Researcher: A tyrosine on a helix, with acidic residues nearby, marks this site on the DUF6922 domain-containing protein from Capnocytophaga. The binder is an antibody Fv, numbered sequentially along each chain.

Target: MKSAFLDKKFRDCIHPRVFWDCNFEELDIKKDKVFIIGRVLMRGTDKEIHFIEDNFSLKEIKEAVEKSTEVDDICVNYYRKLYLYESRRK

Starting design: VH: EVQLVESGGGLVQPGGSLRLSCAASGYDFDDDMVNWVRQAPGKGLEWVGRIFMYIGIPQYSGKFKGRFTISADTSKNTAYLQMNSLRAEDTAVYYCARRSIVGLNNSAVWGQGTLVTVSS VL: DIQMTQSPSSLSASVGDRVTITCRSSQSILSSYGKNNLEWYQQKPGKAPKLLIYKTSNLQSGVPSRFSGSGSGTDFTLTISSLQPEDFATYYCFQNSVETSTFGQGTKVEIK

This is the structural model for those sequences.
Amino acid sequence: MKSAFLDKKFRDCIHPRVFWDCNFEELDIKKDKVFIIGRVLMRGTDKEIHFIEDNFSLKEIKEAVEKSTEVDDICVNYYRKLYLYESRRK
Amino acid sequence: EVQLVESGGGLVQPGGSLRLSCAASGYDFDDDMVNWVRQAPGKGLEWVGRIFMYIGIPQYSGKFKGRFTISADTSKNTAYLQMNSLRAEDTAVYYCARRSIVGLNNSAVWGQGTLVTVSS
Amino acid sequence: DIQMTQSPSSLSASVGDRVTITCRSSQSILSSYGKNNLEWYQQKPGKAPKLLIYKTSNLQSGVPSRFSGSGSGTDFTLTISSLQPEDFATYYCFQNSVETSTFGQGTKVEIK
Repeated sequence: MKSAFLDKKFRDCIHPRVFWDCNFEELDIKKDKVFIIGRVLMRGTDKEIHFIEDNFSLKEIKEAVEKSTEVDDICVNYYRKLYLYESRRK
Repeated sequence: EVQLVESGGGLVQPGGSLRLSCAASGYDFDDDMVNWVRQAPGKGLEWVGRIFMYIGIPQYSGKFKGRFTISADTSKNTAYLQMNSLRAEDTAVYYCARRSIVGLNNSAVWGQGTLVTVSS
Repeated sequence: DIQMTQSPSSLSASVGDRVTITCRSSQSILSSYGKNNLEWYQQKPGKAPKLLIYKTSNLQSGVPSRFSGSGSGTDFTLTISSLQPEDFATYYCFQNSVETSTFGQGTKVEIK
């Protein structure tokens, strides 16, 4: 139920140019979550990256970048440390 | 336009301390990491450490045995390298280098370097 | 820290030559996530280094296509397919795939 709303927000916020190598209209924010997060983090504008940060938990982002083929090890290192940092500030 | 300016280099005696600064202009550092890299005269590049600017967490080469501390002040868009117990072999040009953690344009910006000379 | 060893330490070459530089790590830099972040830098005297290659084989924007990178795990290669006058410089590999990073000792490419 939540995925249809999130999918609309994804299509409103993310420009199709980020996914130039695939069919943007066939992407599913739920099914393709790992790919979408990784691609937007590496190729998105600041606003598009904020969409990811605003609509996924740090745990979800950390787990996605750990699996993604789109991101480099610096990105993984950062989100692992960010997750621990924010967890401990509670 | 993004620029990085290192400062704080100079002549210092063995055992002394020095703090280097890496100030950025043209954008905020929040989504970046800053690397410190040094090069002794006639020698190769050596990674000293880095800091993730937003969370303030540094990582270090083990070579320096805790003598160096990296910190950040995001309100001034500045990263720092605190060097203590300096030795002659620490004589080098010290560079800071920006790397974006996310986004397309992620590793192109280096400062011009600041010279640190450790001699008696 | 992981050691990065470049070979050769220096070489002499002529304009137009194919140049190959290798970089070997003391242990695999393939992360537990299946990634390598091996970079190649060019440095000319008195200048800051310039990034040529990132993620082992990706050409940085503005870098001529005569530069290429390859490798995996512990063995990596920078190739210049046809050396140009502006390519006489020192080249460094840089591992950036684990918690700490390391430069190779450098390879100086000189005019013959």

Modeller: The structures and binding effects we discuss, however plausible, are computed rather than measured. Initially, VH covers the target's helical face around Tyr78, while VL meets the stretch around Asp72 and Asp73.

Researcher: Would VL S31L be preferred over the starting design?

Modeller: No, the start is predicted to bind far better. Ser31, in CDR-L1, hydrogen-bonds to target Asp73. Leucine is bulkier and cannot donate that bond, which may be why the variant finds no reliable placement.

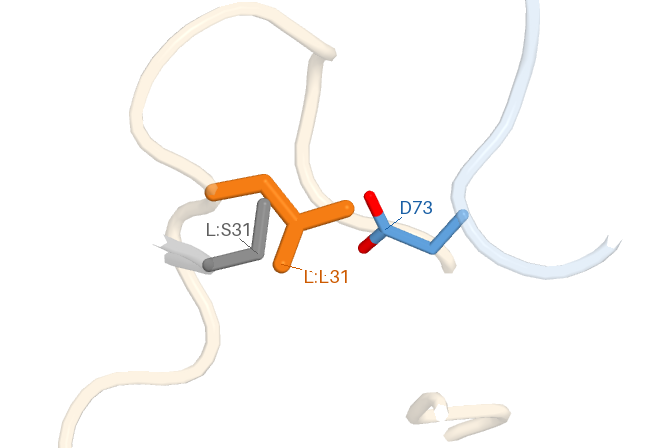
VL S31L is overlaid on the earlier pose beside target Asp73, with the old side chain gray, the new one orange and target residues blue. Each close-up shows one of several predicted models, with close polar atoms joined by dashes; only those that persist from model to model count as bonds in the text.

Researcher: Does VH R50L/F52W retain less affinity than the start?

Modeller: Yes, far less is predicted. In CDR-H2, Arg50 only grazes target Ile74, while Phe52 lies against Asn77, Tyr78 and Lys81. Tryptophan might crowd that surface, but the variant has no dependable pose and neither substitution is isolated.

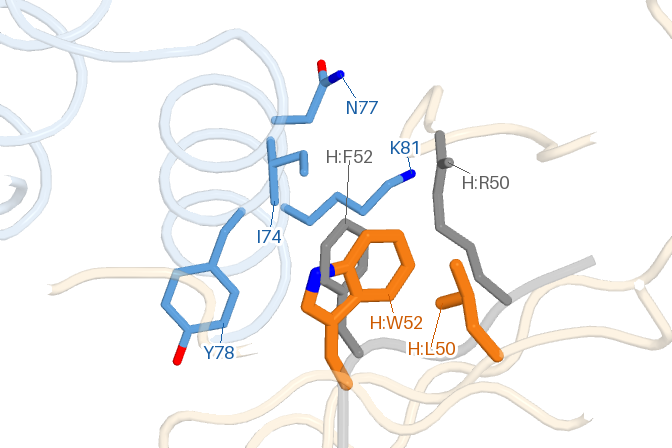
VH R50L/F52W is shown with target Ile74, Asn77, Tyr78 and Lys81.

Researcher: I need a binder at least as good as the start. Does VH R50Y clear that bar?

Modeller: Yes, it is predicted to surpass it and becomes the current lead. Where arginine hardly meets the target, tyrosine hydrogen-bonds to Asn77. A rigid ring with a polar tip seems to suit this spot, although VL Lys55 loses its bond to the backbone of target Glu70.

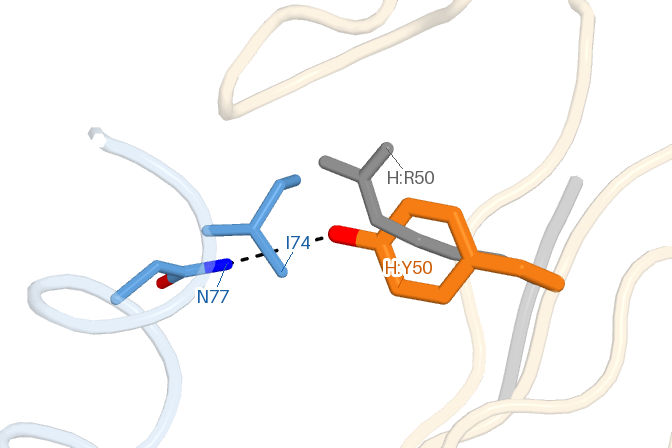
VH R50Y is shown with target Ile74 and Asn77.

Researcher: Is VH Y50F/Y54W/V102W likely to make the binder stickier?

Modeller: No, it is expected to be far less sticky, with no credible pose. Phenylalanine lacks the hydroxyl that bonds target Asn77. The tryptophans replace Tyr54, which rests on target Leu82, and CDR-H3 Val102, which nestles among target Leu41, Ile49 and Tyr79. The lost bond or the added bulk could be responsible.

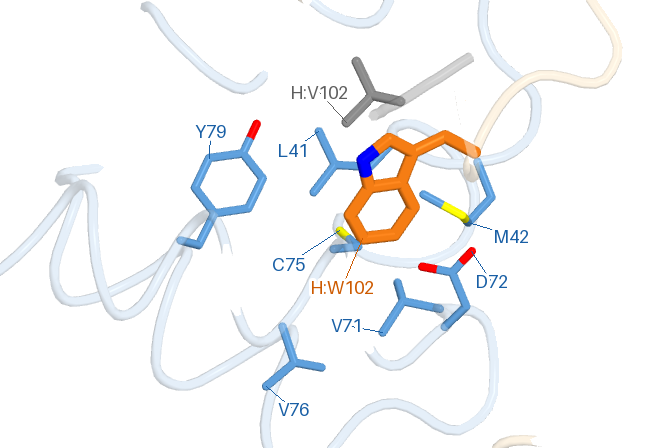
VH V102W is overlaid on the earlier pose near target Leu41, Met42 and Tyr79.

Researcher: How would VH G103P with VL S31N/S97R change the interaction?

Modeller: It would greatly weaken the predicted binding. Gly103 makes a backbone hydrogen bond with target Leu41; proline, which has no amide hydrogen, touches Ile49 instead. The pose shifts, separating VH Val102 from target Leu41, VH Leu104 from Arg43 and VL Tyr33 from Glu66. VL Asn31 still bonds target Asp73, and position 97 makes no lasting contact either way. I suspect the proline, but it is not isolated.

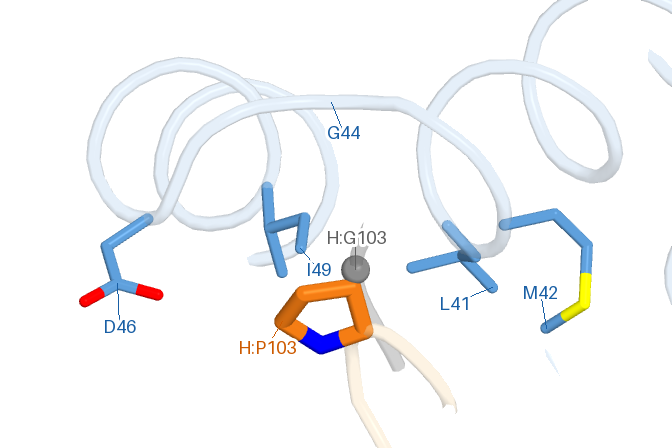
VH G103P is shown with target Leu41, Met42 and Ile49.

Researcher: Would VH F52I/Q59D with VL K55P be preferred over the current lead?

Modeller: No, the lead is predicted to bind far better, and this design cannot be placed reliably. It removes the Phe52 ring from beside target Tyr78, acidifies a position that brushes Lys81, and takes a lysine away from Asp72. Losing aromatic packing or a complementary charge could each hurt.

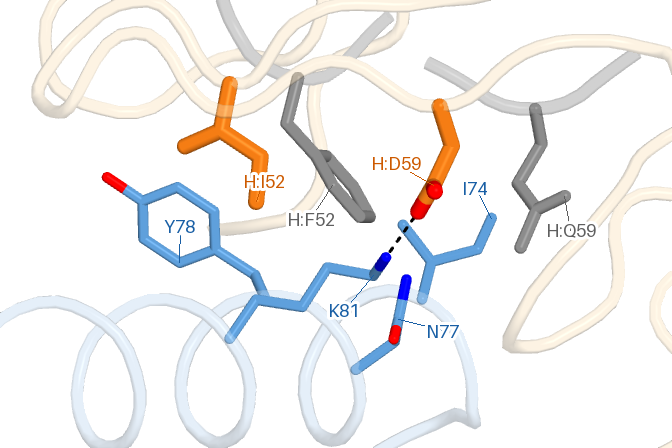
VH F52I/Q59D is shown with target Asn77, Tyr78 and Lys81.

Researcher: Does VH Y54R with VL S31T/N37R retain less affinity?

Modeller: Yes, it is modelled to retain far less. VH Arg54 trades packing against target Leu82 for a salt bridge with Glu53. VL Arg37 bridges to target Asp72 and meets Ile74, which asparagine only skims, while VL Thr31 loses serine's bond to Asp73. The new charge pairs apparently do not repay those losses.

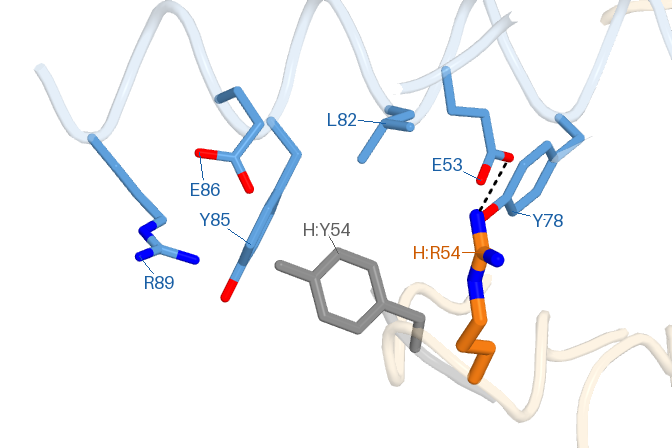
VH Y54R is shown with target Glu53, Leu82 and Tyr85.

Researcher: Does VL N37Y/N96R at least match the current lead?

Modeller: Yes, it is predicted to exceed it and takes over as lead. Tyr37, in CDR-L1, reaches much further than asparagine, lying against target Asp72 and Asp73 and hydrogen-bonding to the latter's side chain and backbone. Arg96, in CDR-L3, exchanges contact with target Ile74 for a salt bridge to Asp72. VH Tyr50 and VL Val98 now cover Ile74, though VH Asp31 leaves target Tyr78 and VH Phe52 leaves Asn77. Donors and positive charge plausibly suit these aspartates, but the credit belongs to the pair.

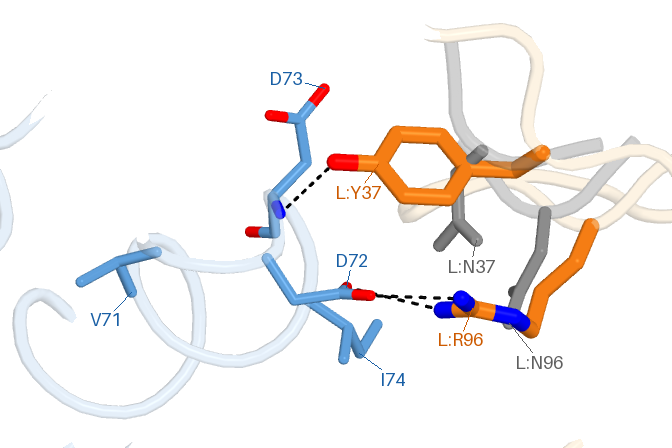
VL N37Y/N96R is shown with target Asp72, Asp73 and Ile74.

Researcher: Is VH D30R/Y50R/N106R likely to be stickier?

Modeller: No, the prediction is less sticky. Arg30 gains a backbone hydrogen bond to target Tyr78, and both Arg106 and VL Lys55 form salt bridges with Asp72. However, Arg50 scarcely reaches target Ile74, which also loses VL Val98. Uncovering that hydrophobic residue may be the cost, consistent with the earlier preference for Tyr50.

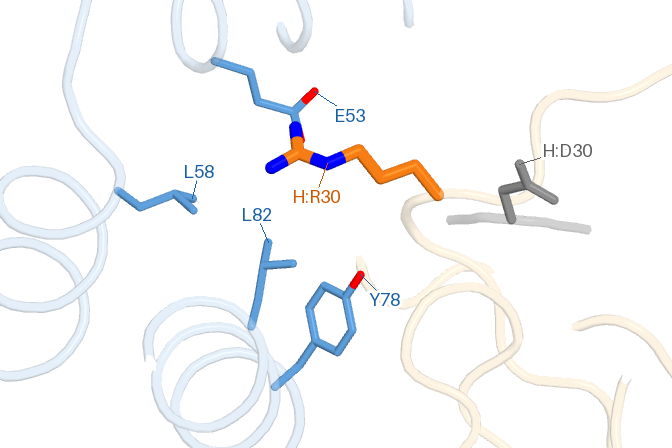
VH D30R is shown with target Glu53, Tyr78 and Leu82.

Researcher: How would VL S31L change the interaction in the current lead?

Modeller: It would sharply weaken the modelled binding. Serine now only brushes target Asp73, whereas leucine presses against it. VL Tyr37 loses a hydrogen bond to that aspartate, and VH Tyr50 comes away from target Ile74. Position 31 seems to need a small residue that leaves its neighbours room.

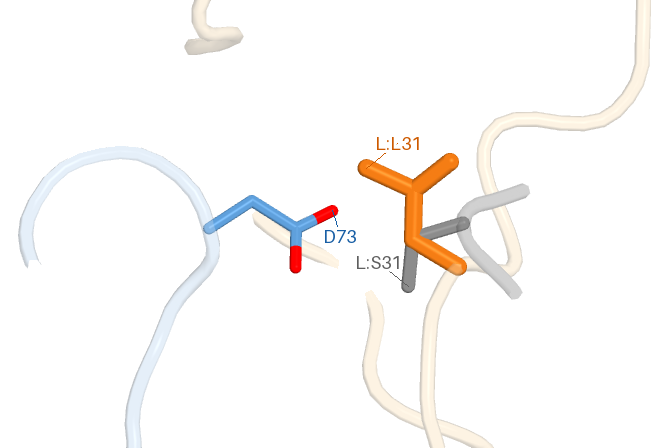
VL S31L is shown with target Asp73.

Researcher: Would VL V98L be preferred?

Modeller: No, the current lead is predicted to bind far better. Leucine touches the same target residues as valine: Asp73, Ile74 and Asn77. But VL Arg96 loses its salt bridge to Asp72, and VL Lys55 forms one instead. The longer side chain may disturb CDR-L3, though the contacts hardly explain so large a drop.

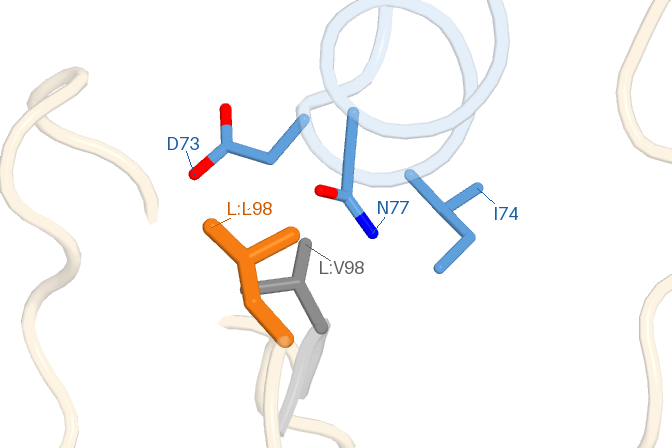
VL V98L is shown with target Asp73, Ile74 and Asn77.

Researcher: Does VH Y54W/G103F with VL Y37A retain less affinity?

Modeller: Yes, far less by prediction, and no trustworthy pose emerges. In the current lead, VH Tyr54 rests against target Leu82 and Tyr85 and hydrogen-bonds to Glu86 and Arg89. This design removes its hydroxyl, adds bulk where Gly103 meets target Leu41, and strips the VL Tyr37 ring from Asp72 and Asp73. Any of these might suffice.

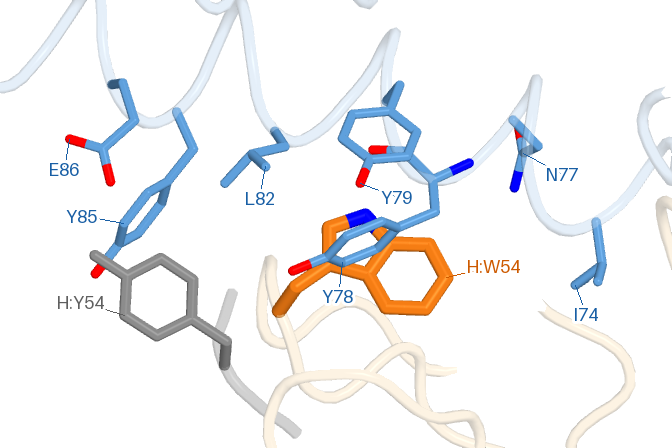
VH Y54W is overlaid on the earlier pose near target Leu82, Tyr85 and Glu86.

Researcher: Is VH I55D/I101Q with VL V98L at least as good as the current lead?

Modeller: No, it is predicted to fall far short, without a settled pose. Ile55 sits among target Tyr78, Lys81, Leu82 and Tyr85, and Ile101 against Cys75 and Tyr78. Polar replacements probably suit these greasy surfaces poorly, but V98L is already damaging alone, so their share is unclear.

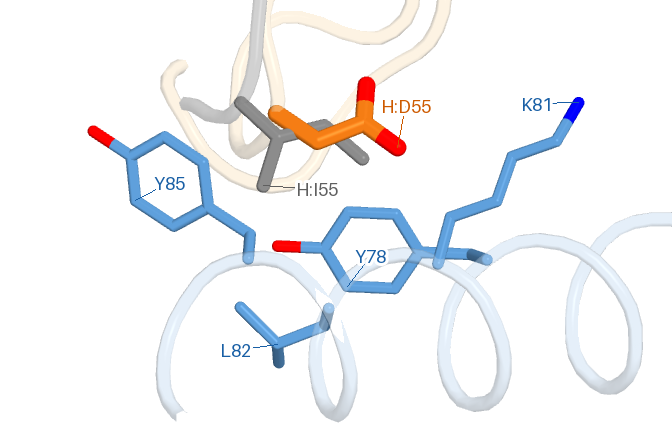
VH I55D is overlaid on the earlier pose near target Tyr78, Lys81, Leu82 and Tyr85.

Researcher: Is VH D30R alone likely to make the binder stickier?

Modeller: No, predicted binding is about unchanged, so the lead stays. This CDR-H1 position goes from grazing target Tyr78 to bonding it through the backbone, and VL Lys55 gains a salt bridge with Asp72, to no evident benefit. That suggests Y50R or N106R causes the loss in the earlier combination.

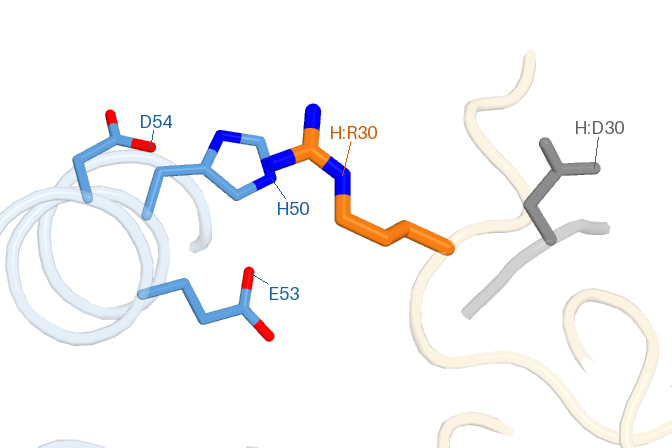
VH D30R is shown with target His50, Glu53 and Asp54.

Researcher: How would VH D30R/D31H/L104P change the interaction?

Modeller: It would strengthen the predicted binding, making this the current lead. Arg30 adds a salt bridge with target Glu53 to its backbone bond with Tyr78. Asp31 has no stable contact, whereas histidine lies against Glu53 and hydrogen-bonds to it. Pro104 keeps leucine's contact with target Arg43, and VH Tyr50 and Phe52 regain Asn77. Replacing acids near a glutamate plausibly turns repulsion into attraction. Since D30R alone is neutral, the gain seems to need D31H, L104P or both.

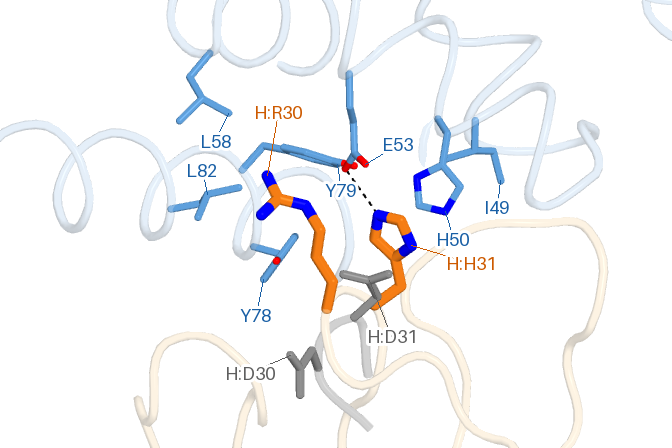
VH D30R/D31H is shown with target His50, Glu53 and Tyr78.

Researcher: Would VH H31G/G103R be preferred over that lead?

Modeller: No, the lead is expected to bind far better. Glycine gives up histidine's hold on target Glu53. Arg103 bridges to target Asp46, bonds the Gly44 backbone and touches Ile49, but the backbone bond to Leu41 disappears. VH Phe52 gains target Lys81, while VH Tyr50 loses its bond to Asn77 and VL Lys35 its bond to the Val71 backbone. Either substitution could be responsible.

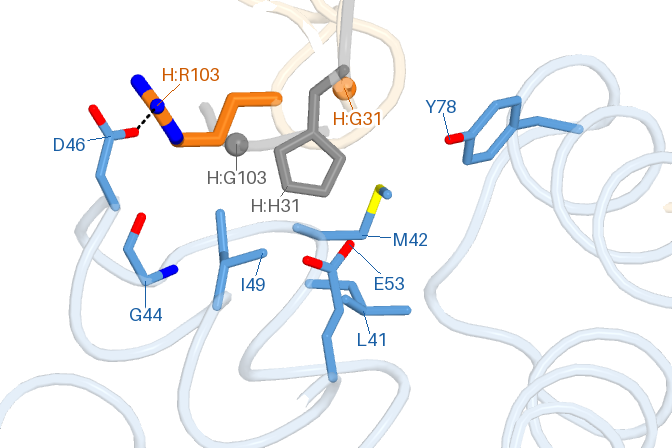
VH H31G/G103R is shown with target Leu41, Gly44, Asp46 and Glu53.

Researcher: Which design is best overall?

Modeller: The one carrying VH D30R/D31H/R50Y/L104P and VL N37Y/N96R. It is predicted to bind far better than the start, with a confidently modelled interface.

Final design: VH: EVQLVESGGGLVQPGGSLRLSCAASGYDFRHDMVNWVRQAPGKGLEWVGYIFMYIGIPQYSGKFKGRFTISADTSKNTAYLQMNSLRAEDTAVYYCARRSIVGPNNSAVWGQGTLVTVSS VL: DIQMTQSPSSLSASVGDRVTITCRSSQSILSSYGKNYLEWYQQKPGKAPKLLIYKTSNLQSGVPSRFSGSGSGTDFTLTISSLQPEDFATYYCFQRSVETSTFGQGTKVEIK

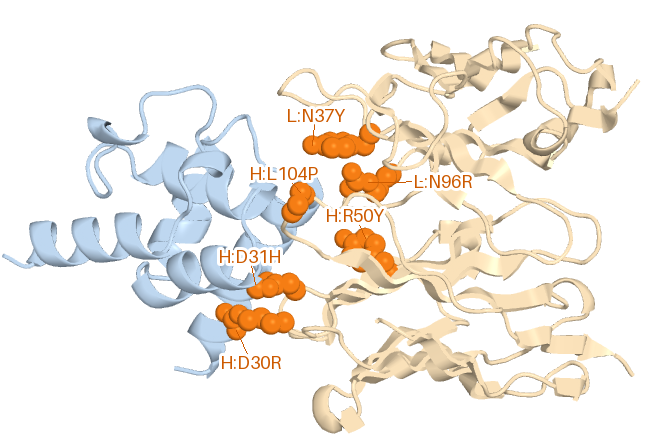
The whole final complex is shown with the target pale blue, the binder pale orange and side chains that differ from the start as orange spheres.

Researcher: What does this target want from a binder?

Modeller: The predictions favor a hydrophobic centre flanked by partners for the target's acids. On the helical face from Ile74 to Tyr85, that means aromatics at VH 50, 52 and 54, isoleucines at VH 55 and 101, and a compact valine at VL 98. VH Tyr50 also offers its hydroxyl to target Asn77, and VH Val102 and Gly103 fit against target Leu41.

At the edges, they favor VH Arg30 and His31 facing target Glu53, and VL Tyr37 and Arg96 facing target Asp72 and Asp73.

They argue against leucine at VL 31 or 98. Every design that replaces VH Phe52, Tyr54 or Gly103 also fares far worse, though always alongside other substitutions. Finally, avoid trading away existing packing or backbone bonds merely to add salt bridges.